# Fitting a minibinder to a DUF4325 domain

How can a small helical protein grip a surface where loops meet helices, and where greasy side chains lie among acids, bases and exposed backbone? This is the problem posed by a site on a DUF4325 domain-containing protein from Alphaproteobacteria. Covering nonpolar groups is generally favorable, but any polar group cut off from water needs a new partner.

Target sequence: MKIIALPMLRPGVDPILAGRLSGQRAFVAALEQFPELAEAAIVLLDFGGVELATSSYLSEVLVPLRDHLRLRRQPGYTVAANLNEKVREEIEEMLRRSGDAFMTCTTDGAGTISGVQLCGRLDEKLQETLKLVSRRRETTAAQLHEETRSVDAVGATAWNNRLASLASKSLVVEILQGRTKKYRPVLEVA

Starting minibinder, 84 residues: MTKKEFLRQLLILAYEYERGIDGAYDRMVDLVREMASEEEGGGVISKDEADALLSGLEKINRAEEDDVDAIVEVVNKLLEEENQ

The predicted pose of the binder on its target:
């Protein structure tokens, strides 16, 4: 899957990102400058150079960009990249309060991805489901149901709902193959 | 302190205010007044700029919620002008 970077800090802009209205403008500006995708892609929300970001700013940018790009005709699966410790702490707290989660990573100058981690909060059933998708590299709701029915009474519909929830959070890629939805992790854990 | 450094310090204090750190509001007011004082060699900011910043801080003080936009919007506008 192609990887595209979307900078969160523009050249010449102060590296302290603050204010809800500033966040709303940054959201619009990011979408205006982000091209239509020819195919599904991973979109790195690149916080490189950001020294500090307030929760009011982040709340207007991070999840809104994830939700918008995921719903495009060719979806973008968002990952937050290159968070310094302070920005990571603000994002973690914001996500935990809303019961949400976001994939994070680090990139180098060559575009190599490392340090893949989950930020925020994911309920236990979704955490388990994410682990199963990651171990299998690719799976379906039917496969998870078949392979867990002896130890878990959960039906195939519940597995489908869990997988769809992970896809809506950009934690797994949803692939339609014929009449079957297949799921893969957005990024492989190193 | 340069004008750019002053404006960045206000953003840091606005961040502290959002986190509920005691005294952040008063420190912003004090800093704006200090940087506007002609007793310190003509001030880092103009009277008009100080008035705009203090007006924003007054709105924050009267707000029912912790809404720092009133000061952040003024600060960001001034930072944009300094970068050009």
């Amino acid at each position: 899957m192609k990887i595209i970077a979307l900078p969160m800090l523009r050249p010449g802009v102060d590296p302290i990102l603050a204010g809800r209205l500033s966040g709303q403008r940054a959201f619009v500006a990011a979408l205006e400058q982000f091209p239509e995708l020819a195919e599904a892609a991973i979109v790195l929300l690149d916080f490189g150079g950001v020294e500090l970001a307030t929760s009011s700013y982040l709340s207007e940018v991070l999840v809104p960009l994830r939700d918008h790009l995921r719903l495009r005709r060719q979806p973008g699966y968002t990952v937050a990249a290159n968070l310094n410790e302070k920005v990571r702490e603000e994002i973690e707290e914001m996500l935990r309060r809303s019961g949400d989660a976001f994939m994070t990573c680090t990139t180098d100058g060559a575009g190599t991805i490392s340090g893949v981690q989950l930020c925020g909060r994911l309920d236990e059933k979704l955490q388990e489901t994410l682990k199963l998708v990651s171990r299998r590299r690719e799976t379906t709701a039917a496969q998870l149901h078949e392979e867990t029915r002896s130890v878990d009474a959960v039906g195939a519909t519940a597995w489908n709902n869990r997988l769809a929830s992970l896809a809506s959070k950009s934690l797994v890629v949803e692939i339609l193959q014929g009449r079957t939805k297949k799921y893969r992790p957005v990024l492989e854990v190193a | 302190m340069t004008k750019k450094e002053f404006l960045r310090q206000l953003l840091i204090l606005a961040y502290e205010y959002e986190r509920g750190i005691d005294g952040a509001y008063d420190r912003m007011v004090d800093l704006v007044r200090e940087m506007a004082s002609e007793e310190e060699g003509g001030g880092v900011i103009s009277k008009d700029e100080a008035d705009a910043l203090l007006s924003g801080l007054e709105k924050i003080n009267r707000a029912e919620e912790d809404d720092v936009d009133a000061i952040v919007e003024v600060v960001n506008k001034l930072l944009e002008e300094e970068n050009q």

Every structure here is computed, and every change in binding reflects how a prediction model judges the variant's interface, with nothing measured. Each candidate adds one mutation to the template, meaning the best design so far. Mutations are always in the binder.

## V72N

Problem: V72, on the binder's fourth helix, rests against target A18 and G19. Is the V72N candidate likely to gain or lose affinity?

Solution: It is predicted to lose affinity, and the model cannot place it confidently on the target. A polar amide probably suits this small nonpolar patch poorly. The template keeps V72.

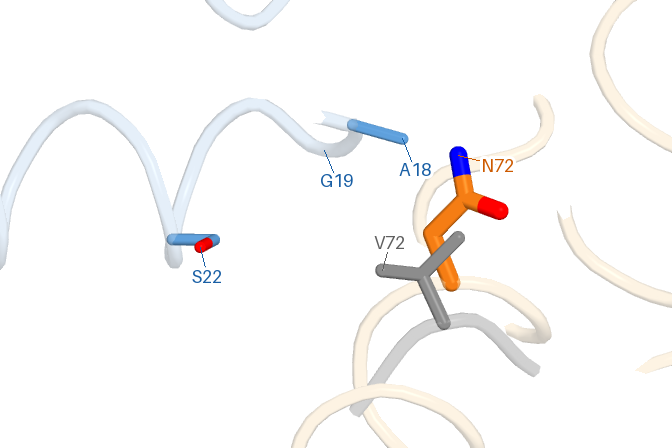
V72N beside target A18, G19 and S22, with the old side chain gray, the new one orange and target residues blue. Only one of the repeated predictions is pictured each time, with dashes for its possible hydrogen bonds; the description keeps to bonds found in a majority of the models.

## Y15I

Problem: Y15, on the first helix, lies against target L52, T54 and E90 and hydrogen-bonds to E90. Would Y15I be a gain or a loss for binding?

Solution: A predicted loss, so Y15 stays. No reliable bound arrangement emerges, leaving no contacts to explain the result. Isoleucine's particular shape or greasiness may fit this partly polar spot badly.

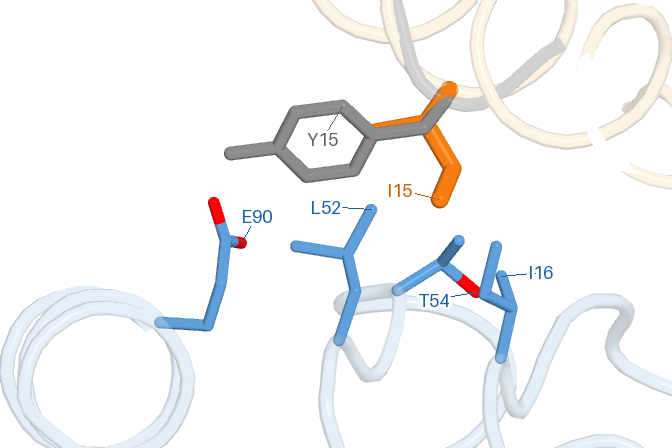
Y15I laid onto the template's pose, with target I16, L52, T54 and E90.

## R8M

Problem: R8, on the first helix, presses against target D14 and forms a salt bridge with it. Is R8M worth synthesizing if the goal is tighter binding?

Solution: No, it is expected to bind far worse, and its position on the target becomes uncertain. Methionine is long but neutral, so the missing charge pair plausibly contributes. R8 is retained.

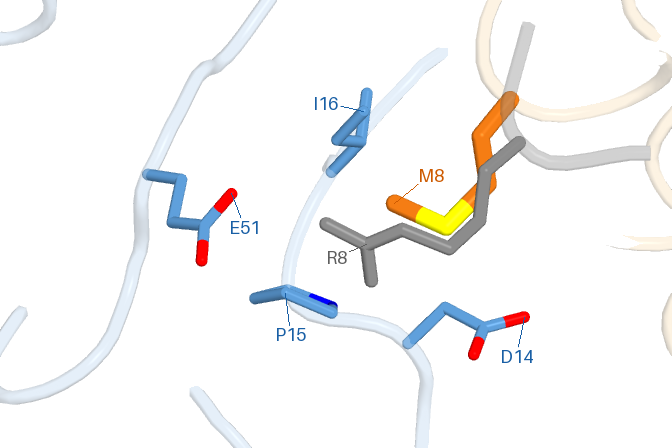
R8M near target D14, P15, I16 and E51.

## Y15T

Problem: The template's Y15 spans target L52, T54 and E90, with a hydrogen bond to the last. Does binding survive Y15T intact?

Solution: Yes, predicted binding is about the same, although T15 touches only target T54. The ring and its hydrogen bond therefore seem dispensable, and the contacts do not explain why threonine fares better than isoleucine. With nothing gained, the template keeps tyrosine.

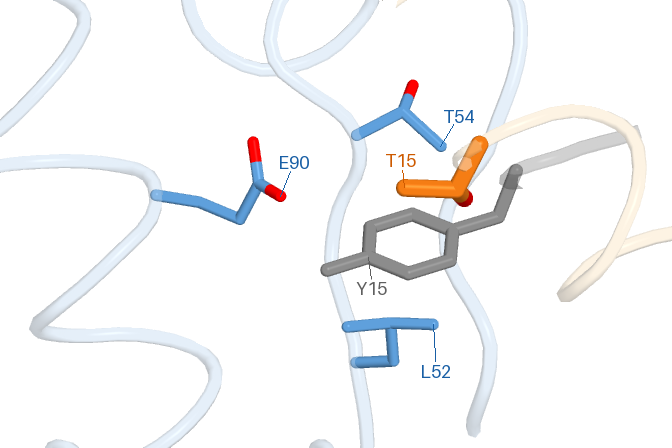
Y15T with target L52, T54 and E90.

## D69L

Problem: D69, on the fourth helix, nestles against target R20 and L21 and hydrogen-bonds to their backbone. Does D69L improve complementarity at the interface?

Solution: No, modelled binding worsens greatly, and no convincing complex forms. Target R20 and L21 begin a helix, where free backbone NH groups typically welcome a carboxylate. Leucine probably leaves them without a partner, and it is not adopted.

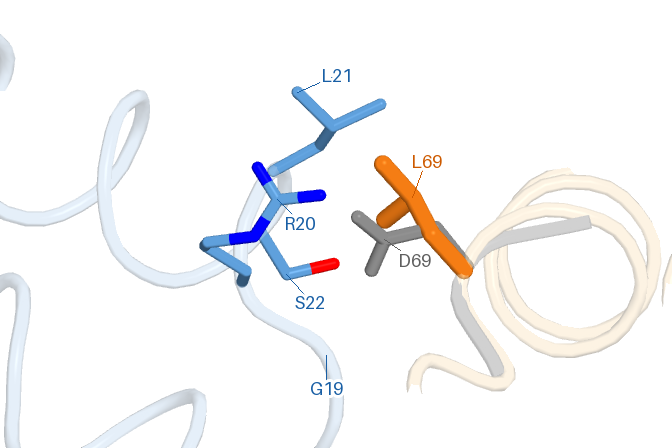
D69L superimposed on the template's pose, beside target G19, R20, L21 and S22.

## D69T

Problem: D69T puts a short, hydroxyl-bearing side chain where aspartate bonds to the backbone of target R20 and L21. Is affinity likely to rise or fall?

Solution: It is predicted to fall, with no dependable placement of the binder. A neutral hydroxyl can form hydrogen bonds, but apparently cannot match the carboxylate's charge and geometry. D69 remains.

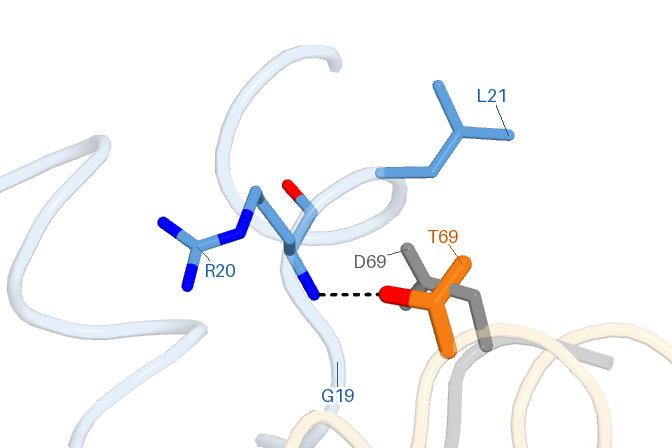
D69T next to target G19, R20 and L21.

## V72L

Problem: V72L enlarges the nonpolar side chain that meets target A18 and G19. Would that be a gain or a loss?

Solution: A large computed loss, and the model no longer settles on a trustworthy complex. Together with V72N, this suggests a tight space that needs valine's compact shape as well as its nonpolar character. Valine stays.

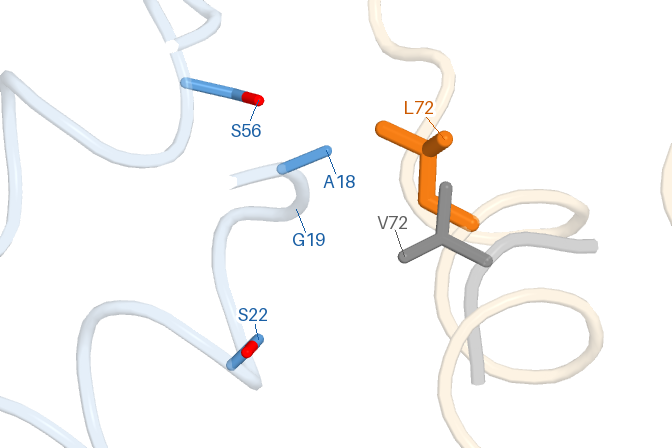
V72L among target A18, G19, S22 and S56.

## D69Q

Problem: D69Q offers a longer, neutral amide to the backbone of target R20 and L21, which aspartate holds in the template. Is this candidate worth making for tighter binding?

Solution: No, predicted binding is much weaker, and the docking is uncertain. Leucine, threonine and glutamine all fall short, which points to a need for short reach combined with negative charge. The template is unchanged.

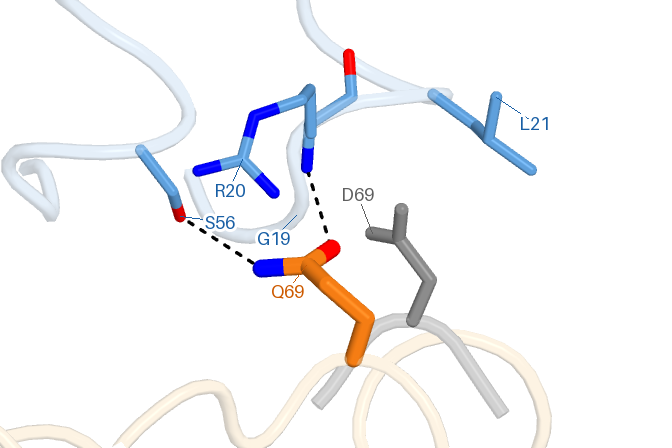
D69Q with target G19, R20, L21 and S56.

## E73Q

Problem: E73, on the fourth helix, touches target L21, hydrogen-bonds to S22 and forms a salt bridge with R25. Does binding come through E73Q intact?

Solution: No, it weakens in the prediction. Q73 still meets target L21 but loses both polar links, while binder D69 gains contact with target G19. Because the shape hardly changes, the lost charge is the likely cause. E73 is kept.

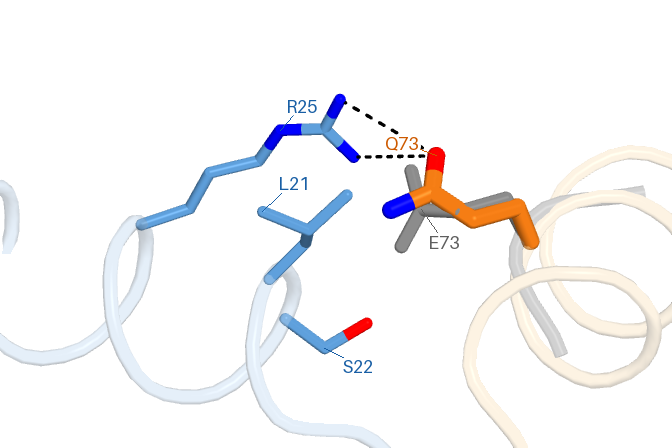
E73Q facing target L21, S22 and R25.

## V68I

Problem: V68, in the loop before the fourth helix, has no consistent contact with the target. Does V68I improve the fit?

Solution: Yes, predicted binding improves greatly. I68 reaches target G19 and T54, and binder E18 gains hydrogen bonds to the backbone of target S55 and S56. The extra carbon probably fills a gap and helps seat the first helix. This candidate becomes the template.

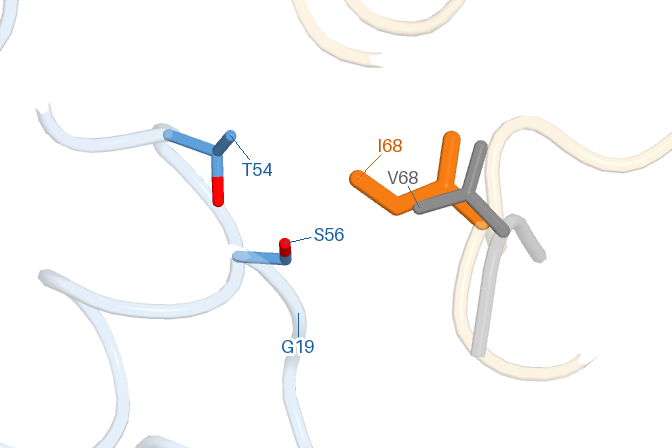
V68I alongside target G19, T54 and S56.

## D48E

Problem: D48, on the third helix, makes no lasting contact with the target. Is D48E likely to gain or lose affinity?

Solution: Likely neither, as computed affinity holds. E48 also stays clear of the target. Binder D67 and D69 lose salt bridges to target R20, apparently at little cost. The mutation is not carried forward.

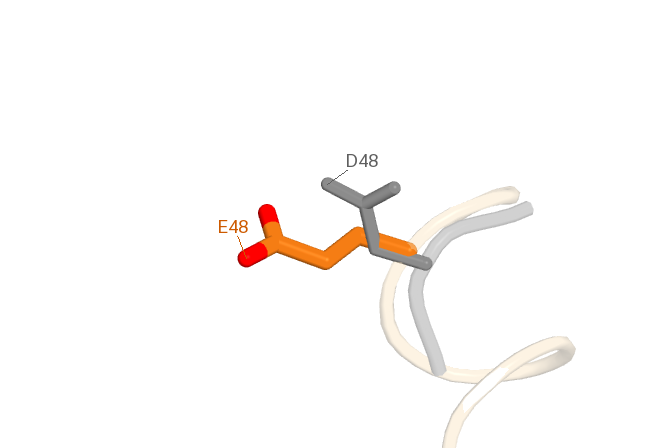
D48E, with no target residue near enough to draw.

## E73W

Problem: E73W places a bulky aromatic ring where glutamate engages target L21, S22 and R25. Would it be a gain or a loss?

Solution: A predicted loss. W73 only grazes target R25, and binder D67 loses its salt bridge to target R20. As with glutamine, giving up the charge pair with R25 probably matters, and bulk does not compensate. Glutamate stays.

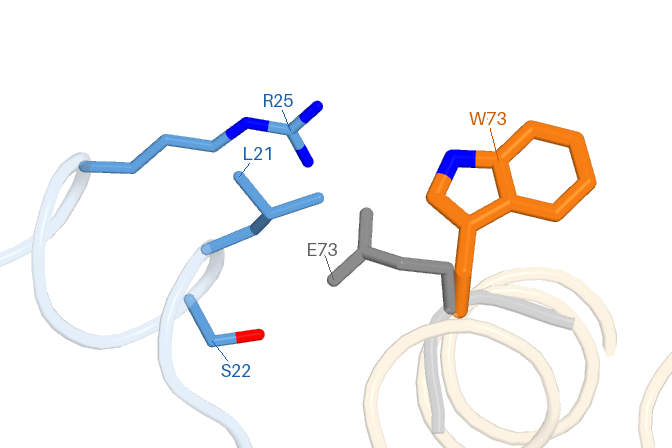
E73W near target L21, S22 and R25.

## R8L

Problem: R8L replaces the arginine paired with target D14 by a branched hydrocarbon. Is it worth synthesizing for a tighter grip?

Solution: No, it is expected to bind worse. L8 lies against target D14 and I16. Binder K4 and N83 take up polar links to D14, and binder E18 adds a hydrogen bond to target S55. Meanwhile binder L79 leaves D14, and D67 loses its bridge to target R20. The new contacts seemingly cannot replace arginine's charge pair, so R8 remains.

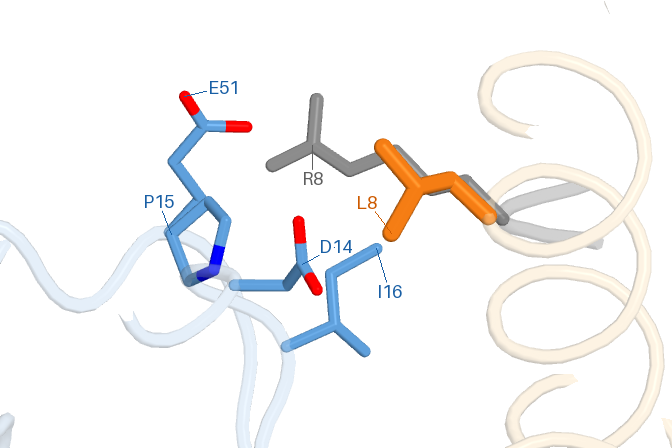
R8L beside target D14, P15, I16 and E51.

## N76Y

Problem: N76, on the fourth helix, hydrogen-bonds to target S22. Does binding survive N76Y intact?

Solution: Yes, and it is predicted to improve. Y76 lies against target A18 and S22 and hydrogen-bonds to the backbone of I16 and A18. The ring probably adds packing while carrying its hydroxyl out to the target loop, outweighing the loss of binder E73's hydrogen bond to S22. The template is now V68I+N76Y.

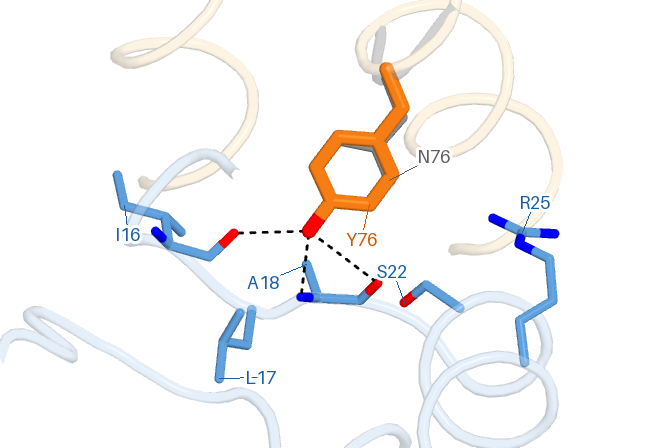
N76Y with target I16, L17, A18, S22 and R25.

## R33E

Problem: R33, on the second helix, has no regular partner on the target. Does reversing its charge with R33E improve complementarity?

Solution: No, modelled binding is essentially unchanged. E33 finds no partner either, and is presumably too distant for its charge to matter. The template keeps R33.

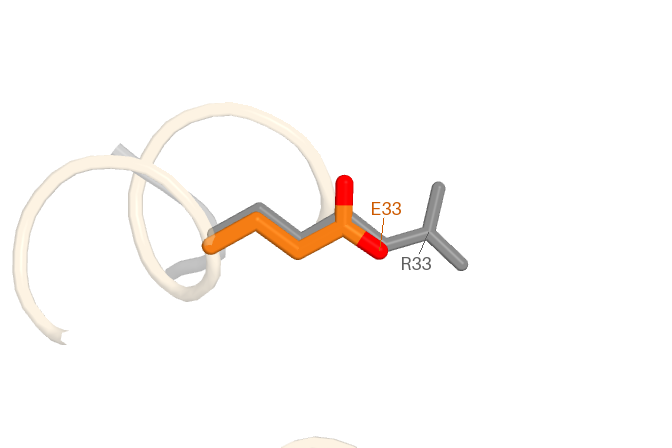
R33E, with no target residue within drawing range.

## E16Y

Problem: E16 sits on the first helix without steadily touching the target. Is E16Y likely to raise or lower affinity?

Solution: Neither, according to the prediction. Y16 does not engage the target, and binder D67's bridge to target R20 drops out. A large ring probably adds little without a surface to meet. E16 is retained.

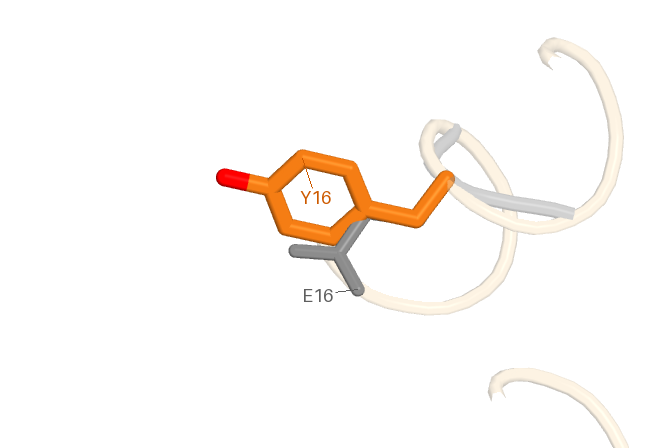
E16Y, with no target residue close enough to show.

## I71L

Problem: I71, on the fourth helix, makes no persistent target contact. Would I71L be a gain or a loss?

Solution: Neither one, as computed binding stays level. L71 also remains off the interface, which likely explains the tolerance, though binder D67 again loses its bridge to target R20. The template stands.

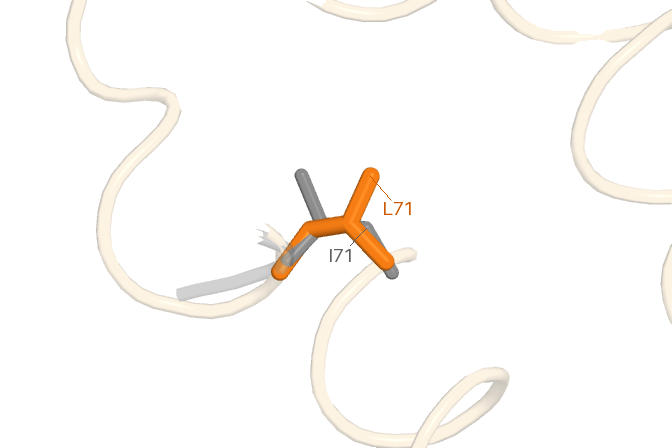
I71L, with no target residue near enough to appear.

## G56A

Problem: Binder G56, on the third helix, has no stable contact with the target. Is G56A worth making for tighter binding?

Solution: Probably not, since predicted binding looks unchanged. A56 gains no target contact, and binder D67's bridge to target R20 is absent. Alanine generally favors helices, but no benefit shows at this interface, so glycine stays.

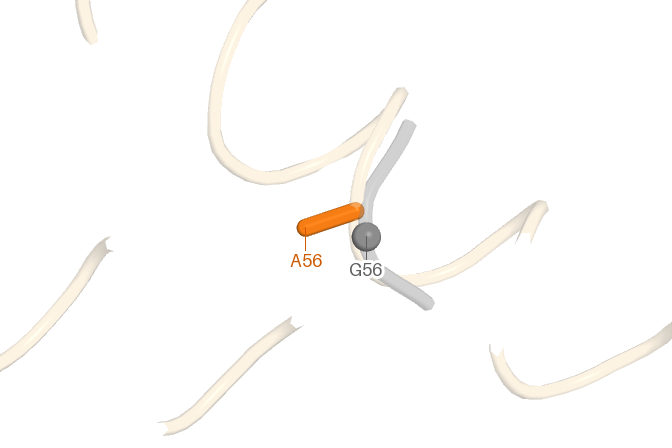
G56A, with the target too distant for any residue to be drawn.

## V68I+N76Y

The best design overall is V68I+N76Y. It is predicted to bind far better than the starting design, and its interface is modelled with confidence.

Final sequence: MTKKEFLRQLLILAYEYERGIDGAYDRMVDLVREMASEEEGGGVISKDEADALLSGLEKINRAEEDDIDAIVEVVYKLLEEENQ

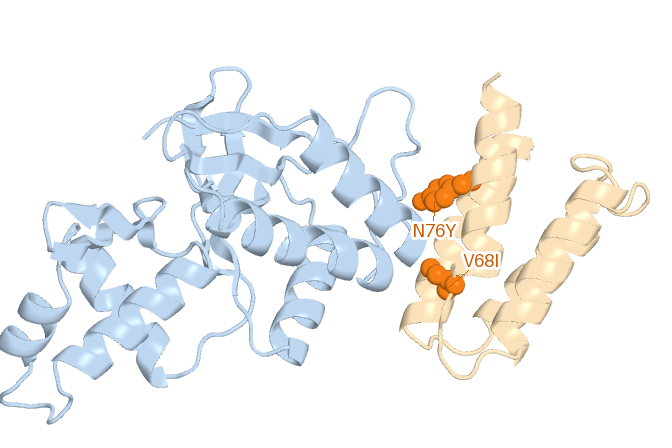
The whole final complex, with the target pale blue, the binder pale orange and the V68I+N76Y side chains as orange spheres.

What does this target want from a binder? The predictions favor an interface carried by the first and fourth helices and the loop leading into the fourth. They favor arginine at binder position 8, which pairs with target D14 and E51 in the final design, aspartate at 69 against the backbone of target R20 and L21, and glutamate at 73 opposite target R25. Every neutral replacement tried at these positions lowers predicted binding.

Around target A18 and G19, the predictions favor closely matched sizes: isoleucine at binder position 68 to reach G19 and T54, compact valine at 72 against A18, and tyrosine at 76 to combine packing with backbone hydrogen bonds. Position 15 accepts tyrosine or threonine.

They argue against isoleucine at 15, a larger or polar side chain at 72, and removing the charges at 8, 69 or 73. Binder D67's salt bridge to target R20 appears optional, and mutations whose new side chains still miss the target bring no predicted gain.